Target, an ImmA/IrrE family metallo-endopeptidase from Mycobacteriales (possibly a single domain of it): MTIQAASTTTERSVLASLRALIPNRTVTSQSEALRIAEHQATRLLELHSINDGPVPTELILELPKIEIELVDAPISGASFWNGNAWIIQINKHESHRRQRFTLAHEYKHIIDHNRADALYTGTRDTTPQQQAEQAADYFAGCLLVFRVVSPDRSRGGGLIGA

Starting design, a 91-residue minibinder: MDKYEIFRIIIIVTLLIQDLEDILEGNYKFNPEISGLSIIKNYPPEAQKYLKKVYKEFAKNIKNASDEQKKELLEFYTKLRDELIEELKKL

Modelled complex:
Amino acid sequence: MTIQAASTTTERSVLASLRALIPNRTVTSQSEALRIAEHQATRLLELHSINDGPVPTELILELPKIEIELVDAPISGASFWNGNAWIIQINKHESHRRQRFTLAHEYKHIIDHNRADALYTGTRDTTPQQQAEQAADYFAGCLLVFRVVSPDRSRGGGLIGA
Amino acid sequence: MDKYEIFRIIIIVTLLIQDLEDILEGNYKFNPEISGLSIIKNYPPEAQKYLKKVYKEFAKNIKNASDEQKKELLEFYTKLRDELIEELKKL
């Protein structure tokens, strides 16, 4: 089943707003990359006026140029641009709650498109790809799991301290 | 244990909690060949082997478990998650 994203009219897109949080320089550490991911999750909630309570799946499904494909293949999730829209492939046999996590995880990769080299430079023990996957998990966790911890960053509500 | 490692464990435990909730609601039949794929790939290779075992043991434990036994597991994982969150806040 494919769900068409909403219009891409003159309003500033959510995707553009989240991408703007990535600095115009190489990120200095994985801790900084994770703080950016947390800010992006918080901003996504703010843009949809979500303060408390359950995060609706529609938050991502209704974004412009996002299409979901439920697939019958043993994959965890995937995302790619098909020339017209961002396709997020989700395993149709995962539980509904796991599908929501996978959706958020893959959306973070879409936010990072063309900026991964600046965000994830690798460490002695971790490749840039592993760092990107960690940040995608962290984004999904901040969005879907740690809402109580994330809503008030000014009072030290982040999961990773300064 | 660093902050990110604790965070990863919290995610795993949270996903297992959610699977148990869906199973108890009658909305999901757990499949270890599928349910672990989205999170396991994000771990170092050594850890992936152990996580696959965790998911297989989870499936084995719930296959013949009563609803009461599943609720006991849910309470156990919920307490574990809450304890890990408190540890994360200290870091």

The site had a largely hydrophobic patch around target F101, Y138, G141, V145 and F146, bordered by Q134 and D137. Beside it lay the target's polar H93–R98 stretch, including the positively charged R97 and R98. The binder's first helix spanned both regions, placing F7, I11, T14 and L15 on the patch and D19, E21, D22 and E25 near the arginines.

All structures and outcomes here were computed by a structure prediction model, and none was tested experimentally. Each mutant was compared with the parent sequence, meaning the best design up to that point. Swaps always refer to binder residues.

## Mutant 1: T14S/S38P

T14 packed against target V145, while S38 only grazed target S76, E94 and T102. Predicted affinity was essentially unchanged, and the parent sequence stayed. P38 rested on target S76, but S14 hardly reached V145, and the binder's S35 lost its backbone hydrogen bond to target R98. Small gains and losses may have cancelled.

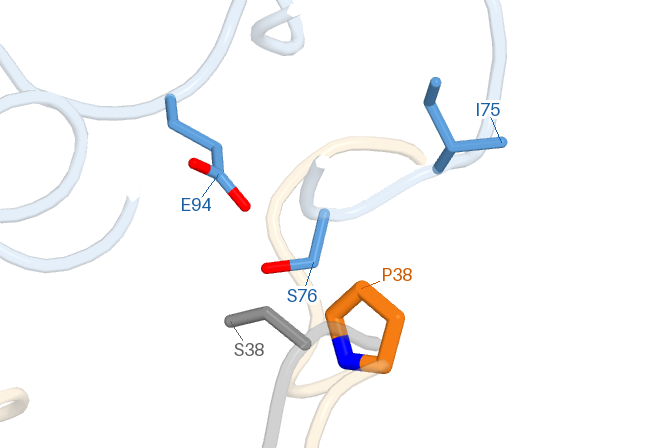
S38P near target I75, S76 and E94, with the old binder laid onto the new pose, the old side chain gray, the new one orange and target residues blue. Here and below, any dashes link polar atoms that lie close in one sampled model; some don't hold up in repeat predictions, and the text doesn't count them.

## Mutant 2: D19S/D22Q/L88E

D19 and D22 formed salt bridges with target R98 and R97, respectively, and both contacted target S95. L88 lay against target L159. Predicted affinity fell sharply, and the mutant was dropped. The model could not place it reliably. Removing two acids facing arginines and putting a charge at a hydrophobic contact were both plausible causes.

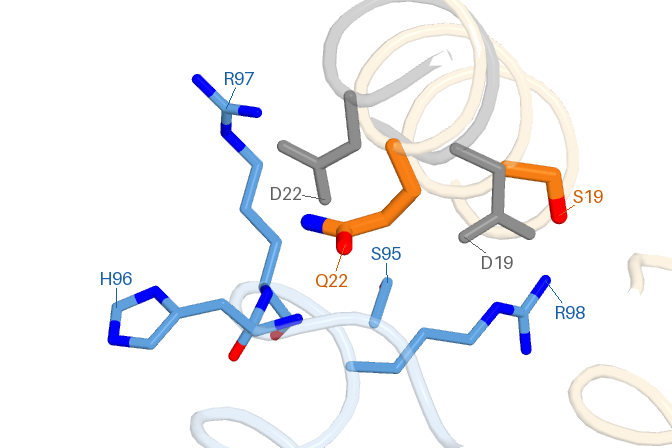
D19S and D22Q beside target S95, H96, R97 and R98, with the mutant laid onto the parent's pose.

## Mutant 3: L88Y

L88, in the fourth helix, touched target L159. The swap made no real difference to predicted binding and was not kept. Y88 met target F146 instead, and the binder's I85 picked up target V149. This looked like an even trade of hydrophobic contacts.

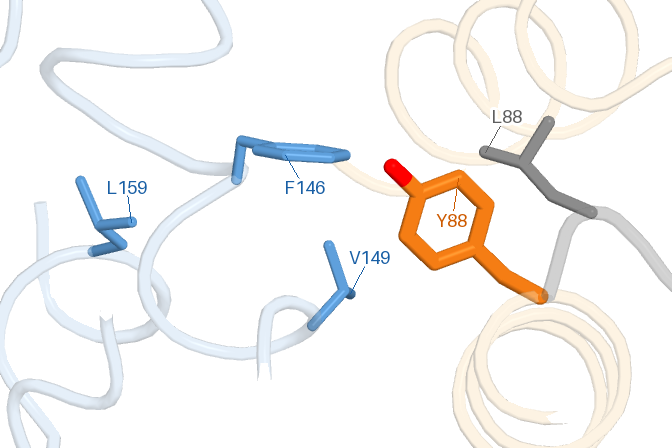
L88Y with target F146, V149 and L159.

## Mutant 4: Q18F/I39M

Q18 lay along target R97, and I39, in the second helix, just brushed target F101 and D137. The pair was predicted to boost binding greatly and became the parent sequence. In a shifted pose, F18 packed on R97 and M39 reached F101. An aromatic face suits arginine's flat, charged end, and flexible methionine can fit against a ring that branched isoleucine misses. Either swap, or both, could have supplied the gain.

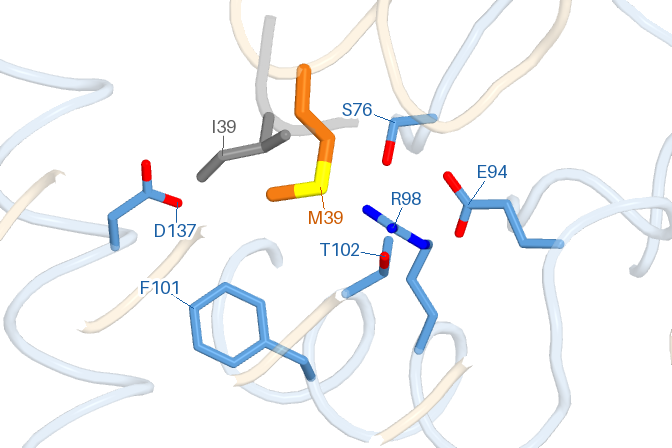
I39M among target E94, R98, F101, T102 and D137.

## Mutant 5: L15W/R81Y

L15 sat against target R98 and F101, whereas R81 scarcely met target V145. These swaps were predicted to diminish binding and were discarded. W15 kept both partners and Y81 packed on V145, but the binder moved. The contacts did not explain the loss, though tryptophan may have been too bulky for this central position.

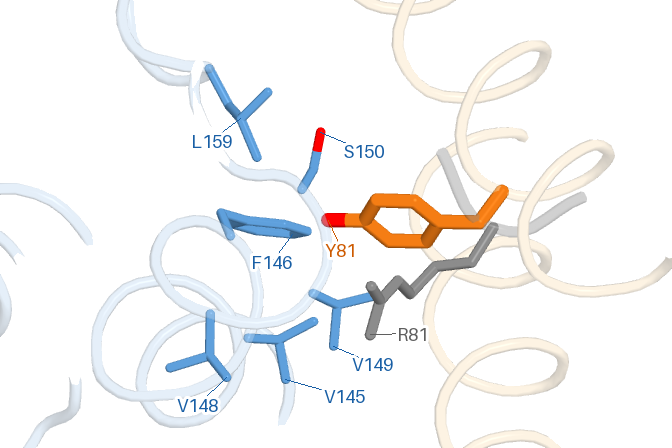
R81Y near target V145, F146, V148 and V149.

## Mutant 6: D22E/L73M/L88Y

D22 hydrogen-bonded to target S95 and the backbone of H96 and R97, and formed a salt bridge with R97. L73 had no lasting target contact, and L88 touched target L159. Predicted affinity rose, so all three swaps were carried forward.

E22 kept the backbone bonds and added packing on H96, though the salt bridge and S95 bond were absent in this model. Y88 packed on target Y138 and F146 and hydrogen-bonded to Y138, while M73 stayed clear of the target. Since L88Y alone had been neutral in an earlier parent, the gain might have come from its companions or its new setting.

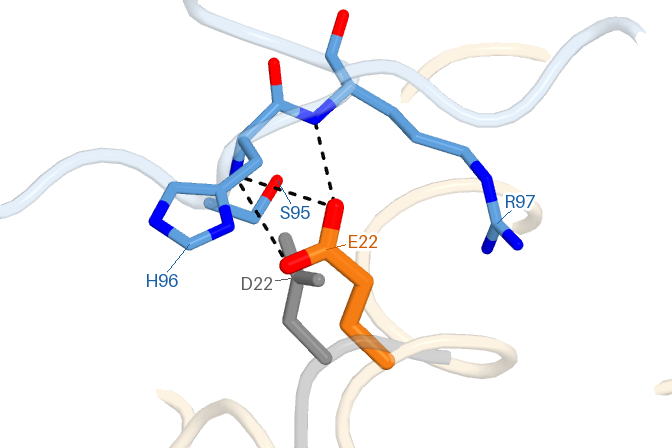
D22E against target S95, H96 and R97.

## Mutant 7: F18L/Y28E

F18 packed on target R97, and Y28, in a loop, covered target E94 and S95. A steep fall in predicted affinity ruled the mutant out. L18 still touched R97, but E28 made no stable contact, the pose moved, and the binder's E21 lost its salt bridge to R97. Losing two rings probably loosened this end of the interface, and E28 may also have been repelled by target E94.

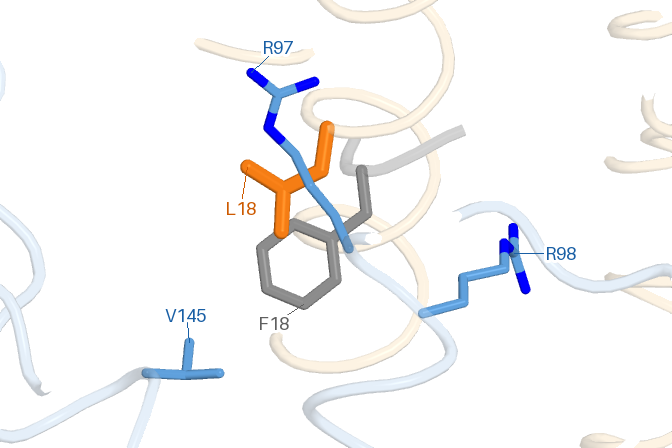
F18L with target R97, R98 and V145.

## Mutant 8: L15Q/T78W

L15 contacted target R98 and F101, while T78 had no regular partner. The combination was predicted to diminish binding, leaving the parent sequence in place. W78 spread across target V148 through P151, but Q15 lost F101 and the pose shifted. The new peripheral packing perhaps could not make up for a polar side chain at the hydrophobic centre.

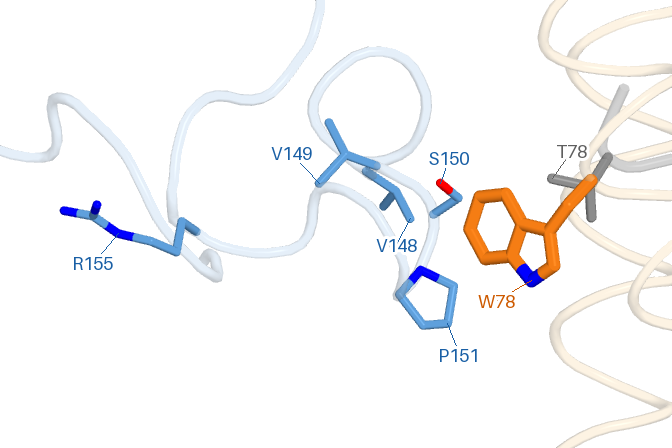
T78W beside target V148, V149, S150 and P151.

## Mutant 9: I10M/E21T

I10 made only glancing contact with target V145, and E21 formed a salt bridge with target R97. Predicted affinity fell, and neither swap was kept. In an altered pose, M10 reached target F146, but the short, neutral T21 hardly touched R97. The lost charge pair may have outweighed the added packing.

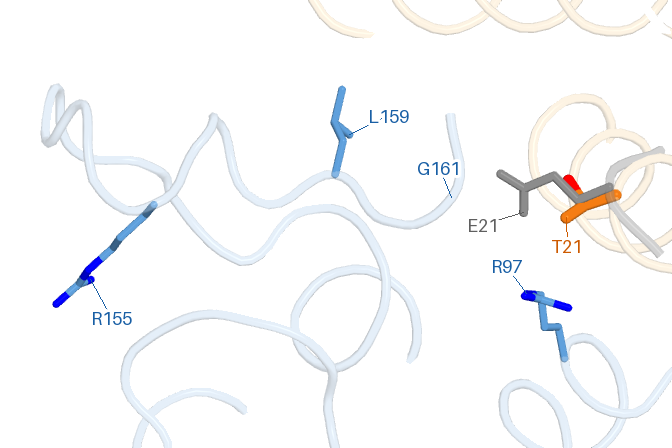
E21T with target R97, R155 and L159.

## Mutant 10: E21R/E22D

E21 paired with the charge of target R97, while E22 packed along target S95–R97 and bonded to the backbone there. This mutant, too, was set aside because predicted affinity fell. D22 kept the backbone bonds and made a salt bridge to R97, whereas R21 merely packed against that arginine. Placing like charges together was a likely cost, although shortening residue 22 could also have mattered.

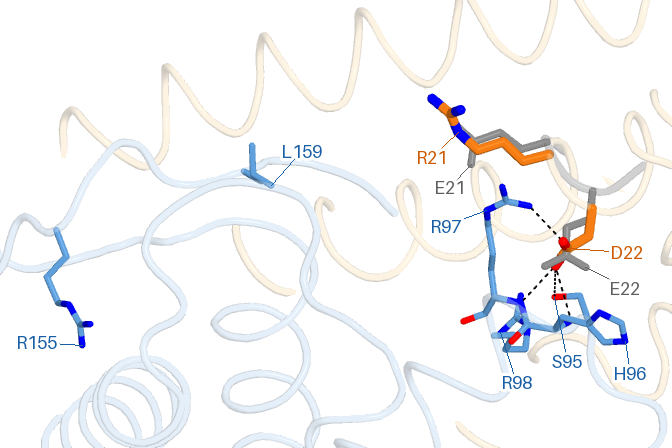
E21R and E22D near target S95, H96, R97 and R98.

## Mutant 11: F7L/F18V

F7 packed on target Y138 and F146, and F18 on target R97. Replacing both rings was predicted to diminish binding, so they stayed. L7 and V18 kept the same partners, but the binder's Y88 lost its hydrogen bond to Y138. The smaller side chains presumably covered these flat groups less well.

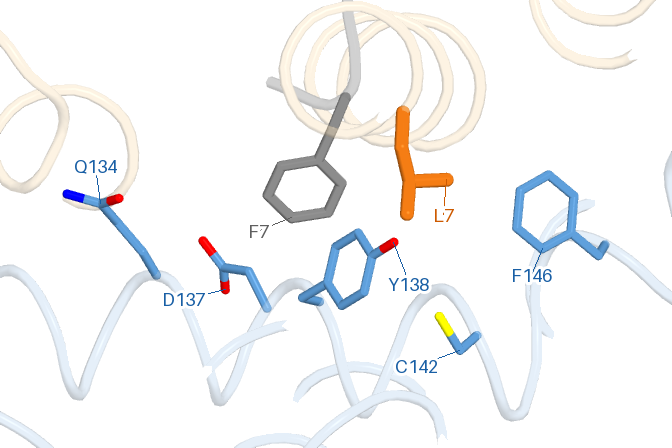
F7L beside target D137, Y138, C142 and F146.

## Mutant 12: T14S/E22Q

T14 rested on target V145, and E22 lay along target S95–R97. Predicted affinity fell, and the parent sequence stood. S14 again nearly lost V145. Q22 retained the backbone bonds but no longer packed on H96 or R97. T14S had been tolerated in mutant 1, which hinted at the missing charge at 22, though neither swap was tested alone.

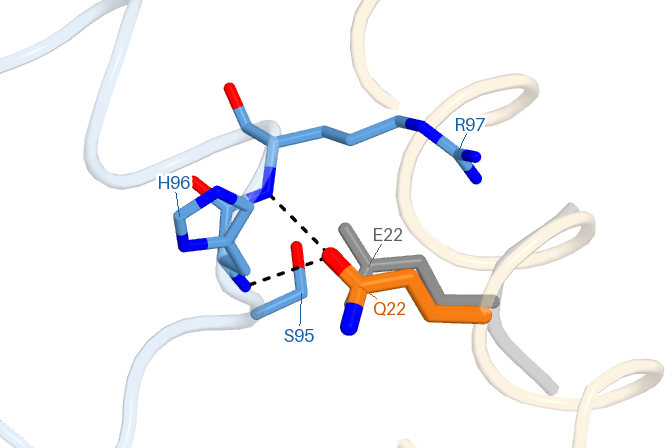
E22Q with target S95, H96 and R97.

## Mutant 13: R8Y

R8 hydrogen-bonded to target Q134. This single swap was predicted to boost binding and entered the parent sequence. Y8 bonded to the Q134 backbone and packed on both Q134 and target Y138. The binder's I11 gained target G141 and V145, and M39 regained target F101, although Y88 lost its bond to Y138. Tyrosine probably suited this border of the patch by offering a ring for packing and a hydroxyl for bonding.

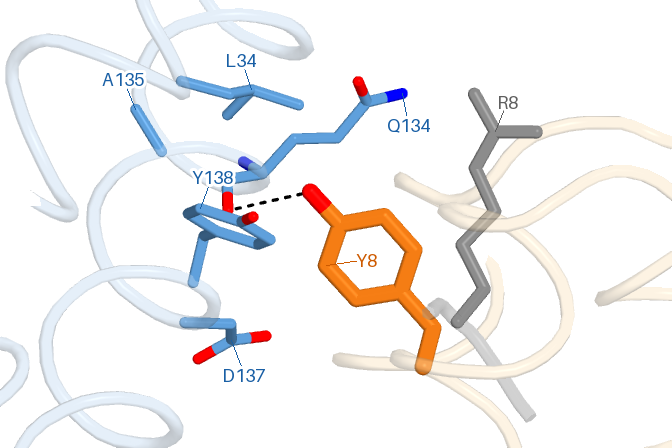
R8Y among target L34, Q134, D137 and Y138.

## Mutant 14: Y43N

Y43, in a loop, packed against target D137 and hydrogen-bonded to it. With asparagine there, predicted affinity fell, so tyrosine was retained. N43 lost D137 and only skimmed target Q134. It could still donate a hydrogen bond, but apparently lacked the reach.

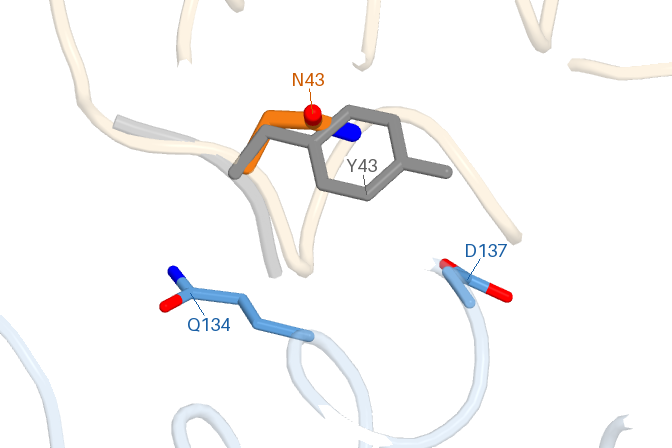
Y43N near target Q134 and D137.

## Mutant 15: T14V/F18I/E25F

T14 touched target V145, while F18 packed on target R97 and E25 formed a salt bridge with it. The three swaps together were predicted to diminish binding and were not adopted. V14 and I18 kept their partners, but F25 found none, and the binder's Y4 and D19 lost hydrogen bonds to target S31 and S95. Taking both a ring and an acid away from R97 was a plausible cause.

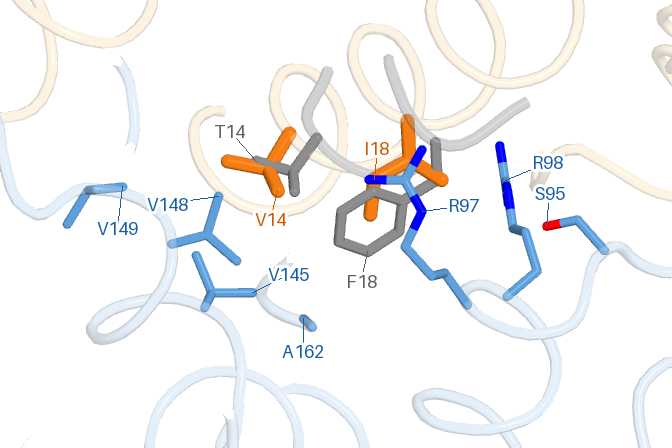
T14V and F18I with target R97, R98 and V145.

## The final design

The best design was mutant 13, which carried R8Y/Q18F/D22E/I39M/L73M/L88Y. Its predicted affinity was far above that of the start, and its interface was modelled with confidence.

Final sequence: MDKYEIFYIIIIVTLLIFDLEEILEGNYKFNPEISGLSMIKNYPPEAQKYLKKVYKEFAKNIKNASDEQKKEMLEFYTKLRDELIEEYKKL

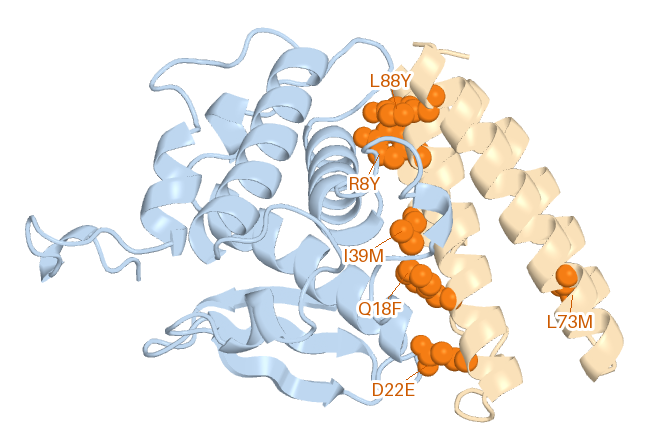
The final complex, with the target pale blue, the binder pale orange and side chains that differ from the start as orange spheres.

## What this target wanted

At the target's basic stretch, the predictions favored acids at binder positions 19, 21, 22 and 25. In the final model, D19 paired with target R98 and the other three with R97, while E22 also bonded to the target backbone. Aromatic F18 on target R97 and Y28 on target E94 and S95 completed this end.

On the hydrophobic patch, they favored binder F7 against target Y138 and F146, and medium-sized nonpolar side chains at 11, 15 and 39 around target F101. Binder T14 and Y88 added packing on target V145 and F146. The clearest evidence, from single swaps, supported tyrosines at 8 and 43, which both packed and hydrogen-bonded at target Q134 and D137, respectively.

The predictions argued against neutralizing or reversing the acids, giving up the rings at 7, 18, 28 or 43, and making position 15 bulky or polar. Apart from position 43, these cautions came from combined swaps, so individual blame remained uncertain. New contacts from binder positions 10, 78 or 81 did not rescue the mutants that carried them.